Target, the pre-peptidase C-terminal domain-containing protein from Cystobacterineae, numbered sequentially: MQSRMWMSAMVVLVSACGGEVTQEELELGSLKQRLELFQYNATETNTASNTNSATQPIELGVNETVMIGTCGLNGAASDPTNNNVVRLKNPAGVEVTSWGVFSSGCTSFSRVSYTAPAAGVYSIWAGCSSSQSCSGTVSVSKRKGQVTYSALNTNGALLNTYNKQYFFDGGDVIRVSTCTNSSYGASVTSGDTFLRLFKQTSTSTGYTEVALSDNAAGCGTASELTYLVPSAGYYQIRAGCAGNSSCNATFVVYKE

Starting nanobody, also numbered sequentially: EVQLVESGGGLVQAGGSLRLSCAASGFTISGYVATWYRQAPGKEREWVAAISILDRTFYADSVKGRFTISRDNSKNTVYLQMNSLKPEDTAVYYCNVWGASYSGSGEQYWGQGTQVTVSS

This is the structural model for those sequences.
């Protein structure tokens, strides 16, 4: 109860999850995250399409997938009154915006999903859906992985799981999801998913569970978790199904 | 007053080299993205090369391996070294400099352009 409440509070207050991180590690993680975040104020942007718009460069690699927005991402913040709009332009200045499906509480134009066909410096444009003023914080979530799996008799992702691990630095926020509505590239083909996240505790073989998700709000039988990384290391996703049922799904891993 | 001034263009034979310079005044270039574009007569402006705030370099496929973008912060100048030039590289080359704008009043800065002509 206490460890789950502490982690639950940290998940709700994402920036404070994992209180054993040193002050210096937390500040470094926050600085790195802020380089991929920007807070803006704008007016008369004509839906983030003109030079009144706020702008931020973002480097993308070949085939790199991102979610960019003011809503539904770690560190994102929407205007309390007016609707935010986010657009993306390629290095040639051509708009490549694709507004994706978003979770409840997000407006239609507040988040972009994109897979870059070429490496380069892209431009995030942020503004407002009306001629009025608005403010927001744009967050960037970069995909580390997309994995299709089938599982059976996993006892709620405790065994017979599909396992995949990735390296994360302290201060990173991990998003793992099978939820199409909130995480670009995720899906459930059949069944009810269950996800668990483990931290590798040594270079040999130890693992400690740090997060789980059975059903996420707004995701039906799909799963989604976020976790603030307190220290650099390998983090292992264990993907399964609810109870001892079968399921087929694609989970995605984002760094937020 | 903010200015970007390109120089180093000219006439060169195919296979030759030129180095373009983009000198900034009125602001410090080190905190910005710098991009080279080019435009041939009757064609759309096309992206050529970029150097990010972190000094990572990116190139269009048509120039990769032949052109090198660089920045010298002590001279407040961006360079485009162009080697193995082809007649297809004939264009006016423009320097563009831009960065984050958080107030909704950001603008990109453009130079006047410098002509590069590559003869066969």

All structures and binding effects described here were computed, not measured; they are plausible, but they remain predictions.

## G106T

The first variant looked at was G106T, with the starting nanobody as the parent. Predicted call: it did essentially nothing to binding, so the parent was kept. Gly106 sat late in CDR3 and made only slight contact with target Thr51 and Ser53. In the model, Thr106 formed backbone-to-backbone hydrogen bonds with both residues, and it also lay against Thr51, Thr55 and Trp125. These added contacts did not translate into a predicted gain, and the model does not show why.

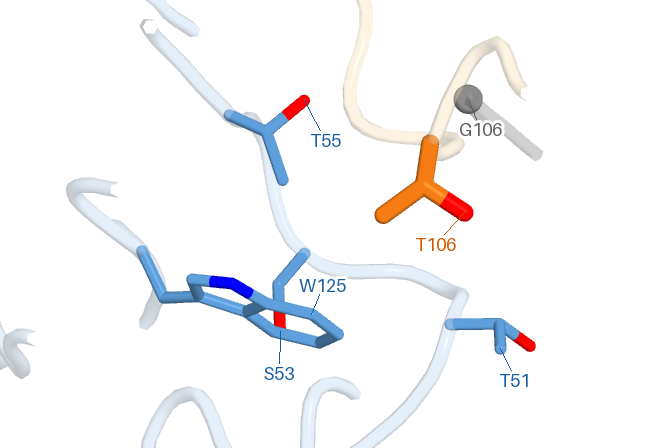
G106T, with the old side chain in gray, the new one in orange and target residues Thr51, Ser53, Thr55 and Trp125 in blue. The close-ups each come from a single predicted structure, whose polar contacts are dashed; only those that persist from model to model count as bonds in the text.

## V33L/G99T

For binding to the target, V33L/G99T was predicted to be strongly harmful, and the parent was kept. In the parent, Val33 of CDR1 rested against target Pro57 and Val121, a small nonpolar contact. Gly99 of CDR3 used its backbone to hydrogen-bond Thr55. The variant gave no reliable placement on the target, so its new contacts are unknown. Both mutations enlarged a side chain, and crowding is a possible cause, but the pair does not show which position was responsible.

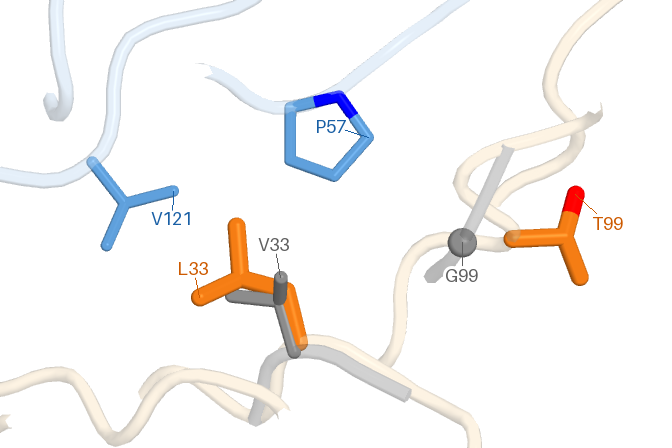
V33L/G99T laid onto the parent's pose, with target residues Pro57 and Val121.

## S52D

Once S52D was in the sequence, affinity was predicted to be much lower, and the mutation was not carried forward. Ser52 of CDR2 touched target Glu59 and hydrogen-bonded to it. Aspartate is close to serine in size but carries a negative charge, as Glu59 does. Repulsion between the two acids is the likely explanation, although the variant's own pose was too uncertain to show it.

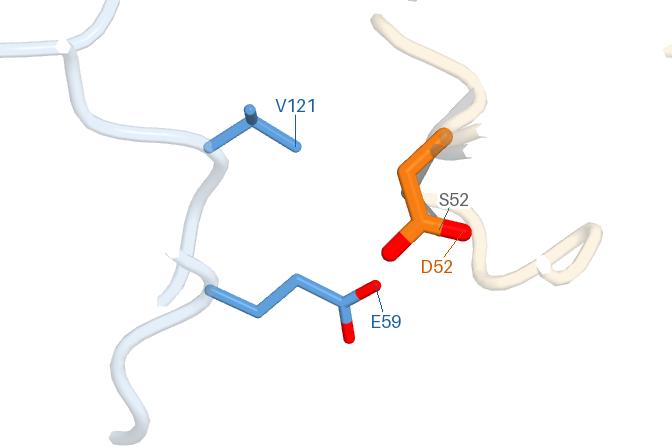
S52D laid onto the parent's pose, with target residues Glu59 and Val121.

## A50E/G104N

For the A50E/G104N variant, the strength of binding was predicted to shrink greatly, leaving the parent in place. Ala50, in CDR2, made light contact with target Val121. Gly104, in CDR3, ran close to Asn41, Thr51, Asn52, Ser53 and Ala54 without firm contact with any of them. The first mutation put a charge beside a nonpolar valine, and the second added a side chain where there had been none. Either could have been costly, but the joint result cannot separate them, and the model did not settle on a trustworthy pose.

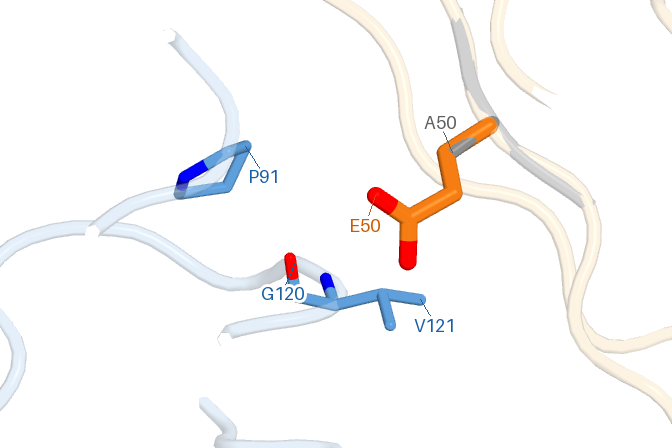
A50E laid onto the parent's pose, with target residues Pro91, Gly120 and Val121.

## V33A

V33A was looked at on its own. Predicted call: it greatly reduced binding, and the parent was retained. Val33 was the CDR1 residue resting against target Pro57 and Val121. Alanine is also nonpolar but smaller, so it probably filled this spot less well. No dependable pose was obtained for the variant, so the lost contact is inferred rather than seen. Because this was a single mutation, the predicted loss can be assigned to position 33.

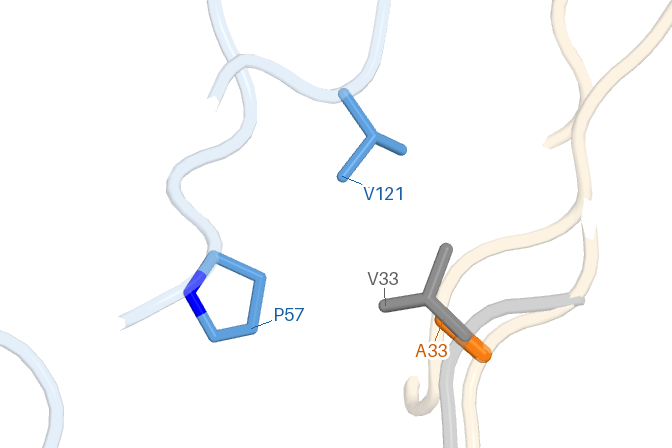
V33A laid onto the parent's pose, with target residues Pro57 and Val121.

## R56L

For binding to the target, R56L was predicted to be severely harmful, and it was set aside. Arg56 of CDR2 lay along target Glu59 and formed a salt bridge with it, pairing a positive charge with a negative one. Leucine has a sizeable side chain but no charge, so it could not have kept that salt bridge. Losing it probably contributed to the predicted drop, though the variant's placement on the target was itself unclear.

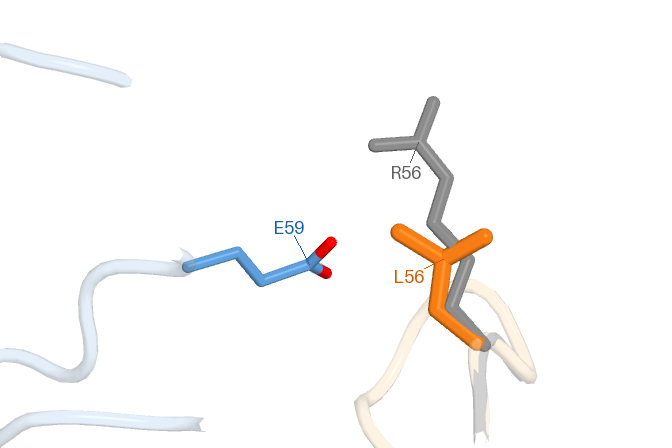
R56L laid onto the parent's pose, with target residue Glu59.

## R56K

Once R56K was in the sequence, affinity was predicted to be far lower, and the parent again stood. This mutation kept the positive charge at position 56, where Arg56 had paired with target Glu59. Lysine carries its charge on a single amino group, whereas arginine has a broader group with more hydrogen-bonding capacity. The result suggests that positive charge alone was not enough here. The contacts Lys56 would make could not be established, because the modelled complex was not reliable.

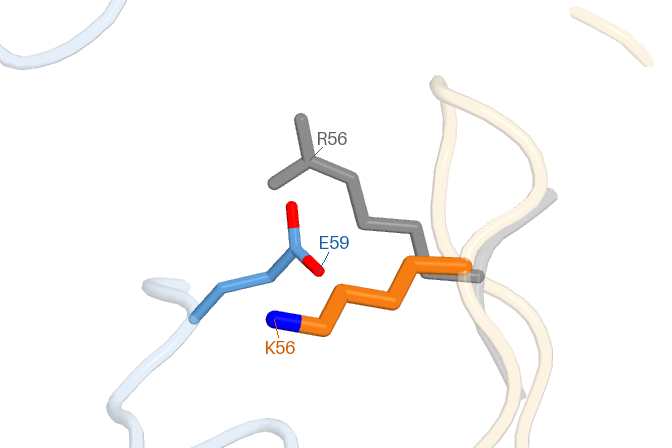
R56K, with target residue Glu59.

## I53F/F58I

For the I53F/F58I variant, the strength of binding was predicted to shrink sharply, and neither mutation was kept. Both positions are in CDR2. Ile53 made only a light contact with target Pro57, while Phe58 lay across Glu59, Ala119, Gly120 and Val121. Replacing Phe58 with isoleucine removed an aromatic ring from the broader of the two contacts, which may have mattered more. The two changes were made together, however, and without a firm pose for the variant their effects cannot be divided.

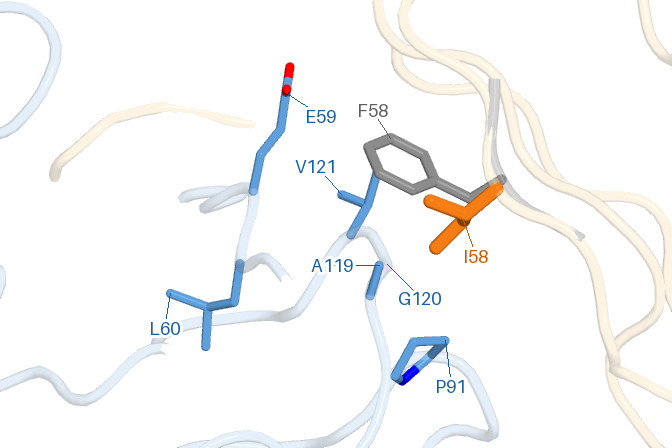
F58I, from the I53F/F58I variant, laid onto the parent's pose with target residues Glu59, Leu60, Pro91, Ala119, Gly120 and Val121.

## V33S/F58Y

V33S/F58Y was the next variant looked at. Predicted call: it strongly reduced binding, and the parent was unchanged. Val33 contacted target Pro57 and Val121, and Phe58 covered Glu59, Ala119, Gly120 and Val121. Serine is smaller and more polar than valine, so V33S may have weakened the same nonpolar contact as V33A. Tyrosine keeps the aromatic ring but adds a hydroxyl group. Whether F58Y was harmful in its own right remains open, as the modelled pose was not dependable and the mutations were not tested apart.

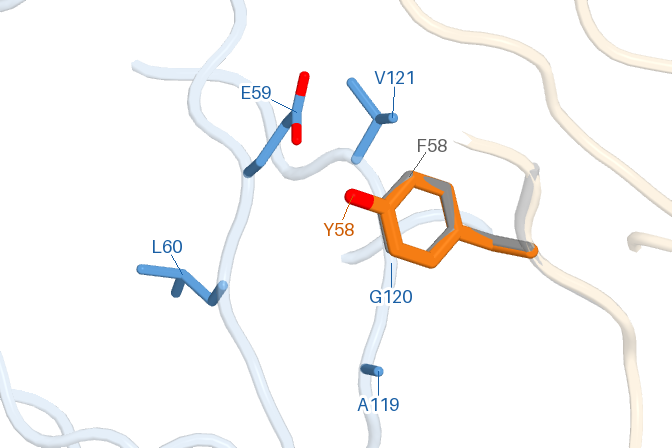
F58Y, from the V33S/F58Y variant, laid onto the parent's pose with target residues Glu59, Leu60, Ala119, Gly120 and Val121.

## R56Y/A100V

For binding to the target, R56Y/A100V was predicted to be highly detrimental, so the parent carried on. Arg56 formed the salt bridge with target Glu59, while Ala100 of CDR3 came lightly into contact with Thr55, Gln56 and Pro57. Tyrosine is large and can hydrogen-bond, but it lacks arginine's positive charge, a loss it shares with R56L. That is a reasonable partial explanation. A100V added bulk in CDR3 and may also have contributed, and the uncertain pose gives no way to decide.

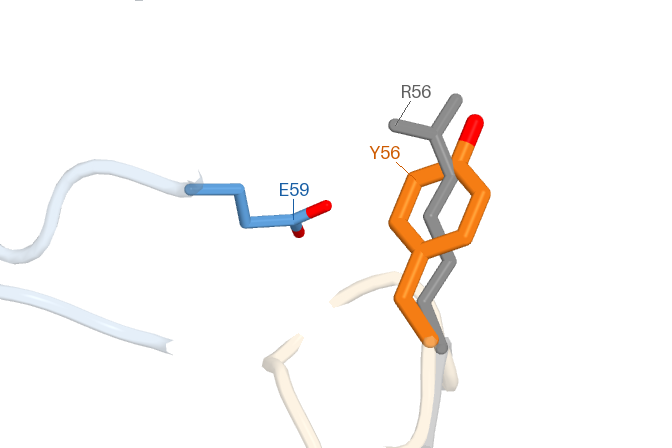
R56Y, from the R56Y/A100V variant, laid onto the parent's pose with target residue Glu59.

## S52N/Y102R

Once S52N/Y102R was in the sequence, affinity was predicted to be much lower, and both mutations were dropped. Ser52 hydrogen-bonded to target Glu59. Tyr102, in CDR3, lay against Phe38, hydrogen-bonded to Gln56 and shared a backbone-to-backbone hydrogen bond with Asn41. Arginine in place of Tyr102 would have lost the aromatic ring beside Phe38, a plausible source of harm. S52N brought no charge but was bulkier than serine, and its share of the effect is unknown. No confident set of new contacts emerged.

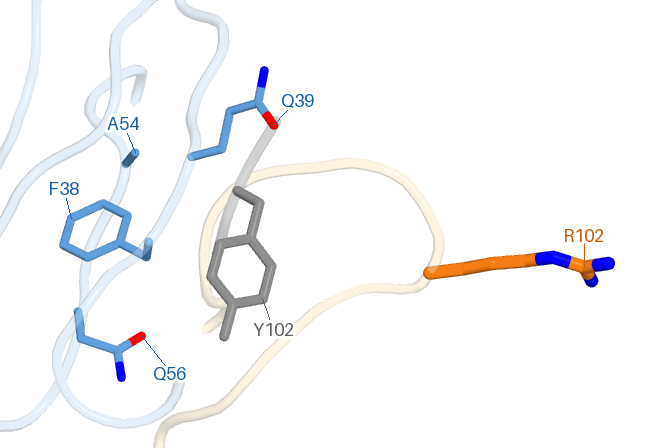
Y102R, from the S52N/Y102R variant, laid onto the parent's pose with target residues Phe38, Gln39, Ala54 and Gln56.

## S103P

For the S103P variant, the strength of binding was predicted to shrink, a clear loss but not among the most severe, and the parent was kept. Ser103 of CDR3 had only a marginal contact with target Asn41, so the loss of that contact alone seems a weak explanation. Proline restricts the backbone, and it may have disturbed a loop whose neighboring residues bonded to the target. This is an inference, since the variant's pose was not well defined.

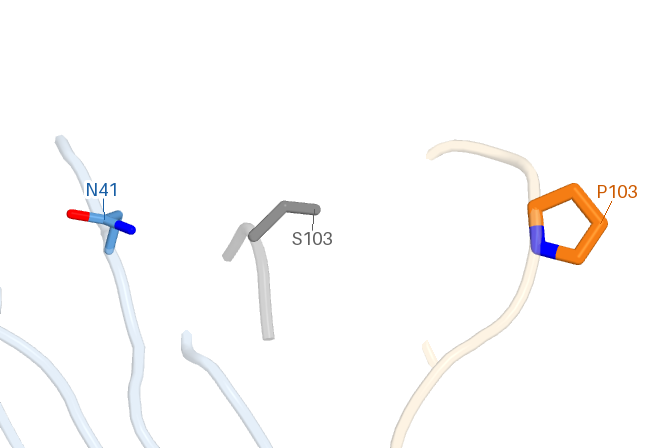
S103P laid onto the parent's pose, with target residue Asn41.

## G104A

G104A was looked at as a single mutation. Predicted call: it greatly reduced binding, and glycine was retained. Gly104 passed near target Asn41, Thr51, Asn52, Ser53 and Ala54, with only faint contact. Alanine adds just one methyl group, so the size of the predicted loss suggests that this part of CDR3 had little spare room or needed glycine's flexibility. The model gave no dependable pose with which to choose between these explanations.

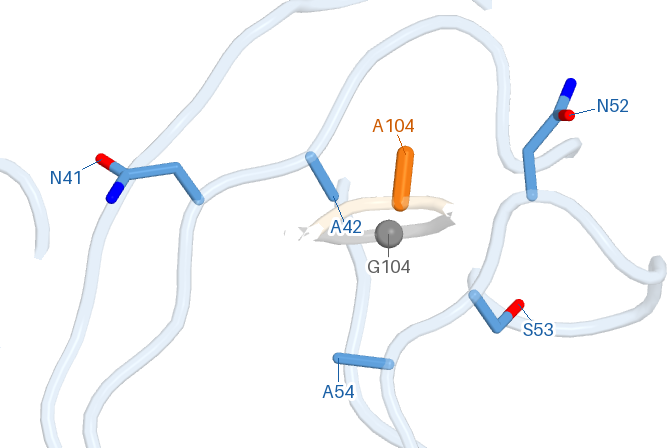
G104A, with target residues Asn41, Ala42, Asn52, Ser53 and Ala54.

## F58N

For binding to the target, F58N was predicted to be very harmful, and the parent was left as it was. Phe58 was the CDR2 residue lying over target Glu59, Ala119, Gly120 and Val121. Asparagine is smaller, polar and not aromatic, so it probably could not replace that broad, largely nonpolar contact. The variant had no trustworthy placement, but as a lone mutation it ties the predicted loss to position 58.

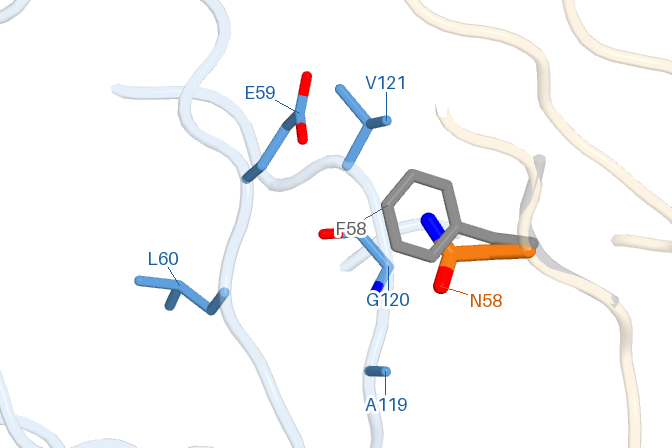
F58N laid onto the parent's pose, with target residues Glu59, Leu60, Ala119, Gly120 and Val121.

## S101H/G106Q

Once S101H/G106Q was in the sequence, affinity was predicted to be higher, and this variant became the new parent. Ser101 had a backbone-to-backbone hydrogen bond with target Thr55, and His101 kept it without any recorded addition. At position 106, glycine's slight contacts with Thr51 and Ser53 gave way to many more. Gln106 formed a backbone-to-backbone hydrogen bond with Thr51, its side chain hydrogen-bonded to the backbone of Ser53, and it lay against Thr51, Ser53, Thr55 and Trp125. That extra side-chain bond, absent with Thr106, may have helped, but S101H was not tested separately and could have contributed.

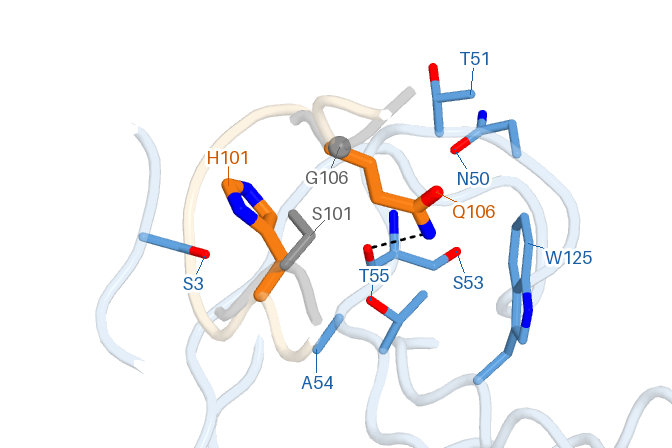
S101H/G106Q, with the main target residues Thr51, Ser53, Thr55 and Trp125.

## Y109R

For the Y109R variant, made on the S101H/G106Q parent, the strength of binding was predicted to grow, and all three mutations were carried forward. Tyr109, near the end of CDR3, had no lasting contact with the target, and neither did Arg109. Elsewhere, Gln106 lost its contacts with target Thr55 and Trp125. The modelled contacts therefore do not explain the improvement.

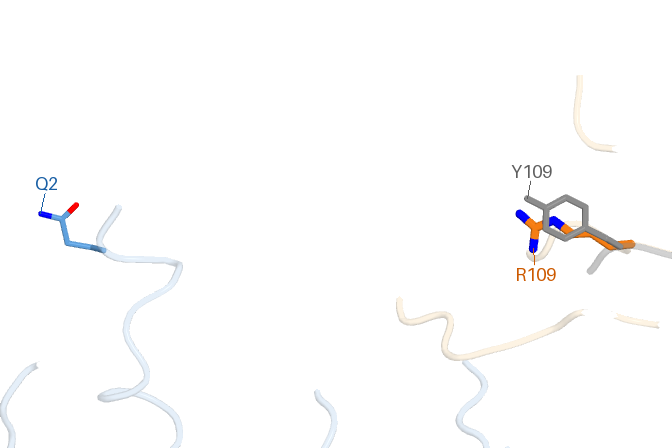
Y109R, with target residue Gln2.

## Final design

The best design overall was the starting nanobody with S101H, G106Q and Y109R. It was predicted to bind far better than the start, with moderate confidence in the modelled interface.

Final sequence: EVQLVESGGGLVQAGGSLRLSCAASGFTISGYVATWYRQAPGKEREWVAAISILDRTFYADSVKGRFTISRDNSKNTVYLQMNSLKPEDTAVYYCNVWGAHYSGSQEQRWGQGTQVTVSS

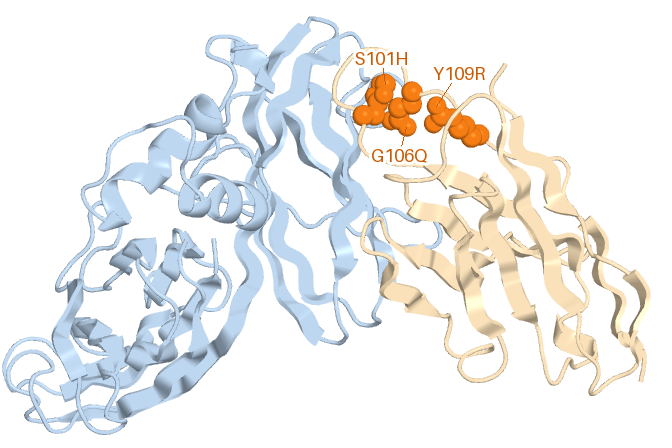
The whole final complex, with the target in pale blue, the binder in pale orange and the side chains that differ from the start as orange spheres.

## What this target favored

The predictions favor keeping a compact nonpolar residue, valine, at position 33, facing target Pro57 and Val121; alanine alone was too little. They favor phenylalanine at 58 over Glu59 and the Ala119–Val121 stretch. Asparagine failed there alone, while isoleucine and tyrosine were tried only alongside other changes.

Opposite Glu59, the predictions favor arginine at 56, since even lysine did poorly, and a small, uncharged serine at 52, where an acid should be avoided. In CDR3, they favor glycine at 104 and advise against proline at 103. Tyr102 is best kept for its contacts with Phe38, Asn41 and Gln56, though its replacement was never isolated.

Position 106 has room for a polar side chain that reaches Thr51 and Ser53. Glutamine appeared in the improved designs, whereas threonine gave no gain. The separate value of histidine at 101 is unknown, and arginine at 109 is favored for reasons the contacts do not reveal.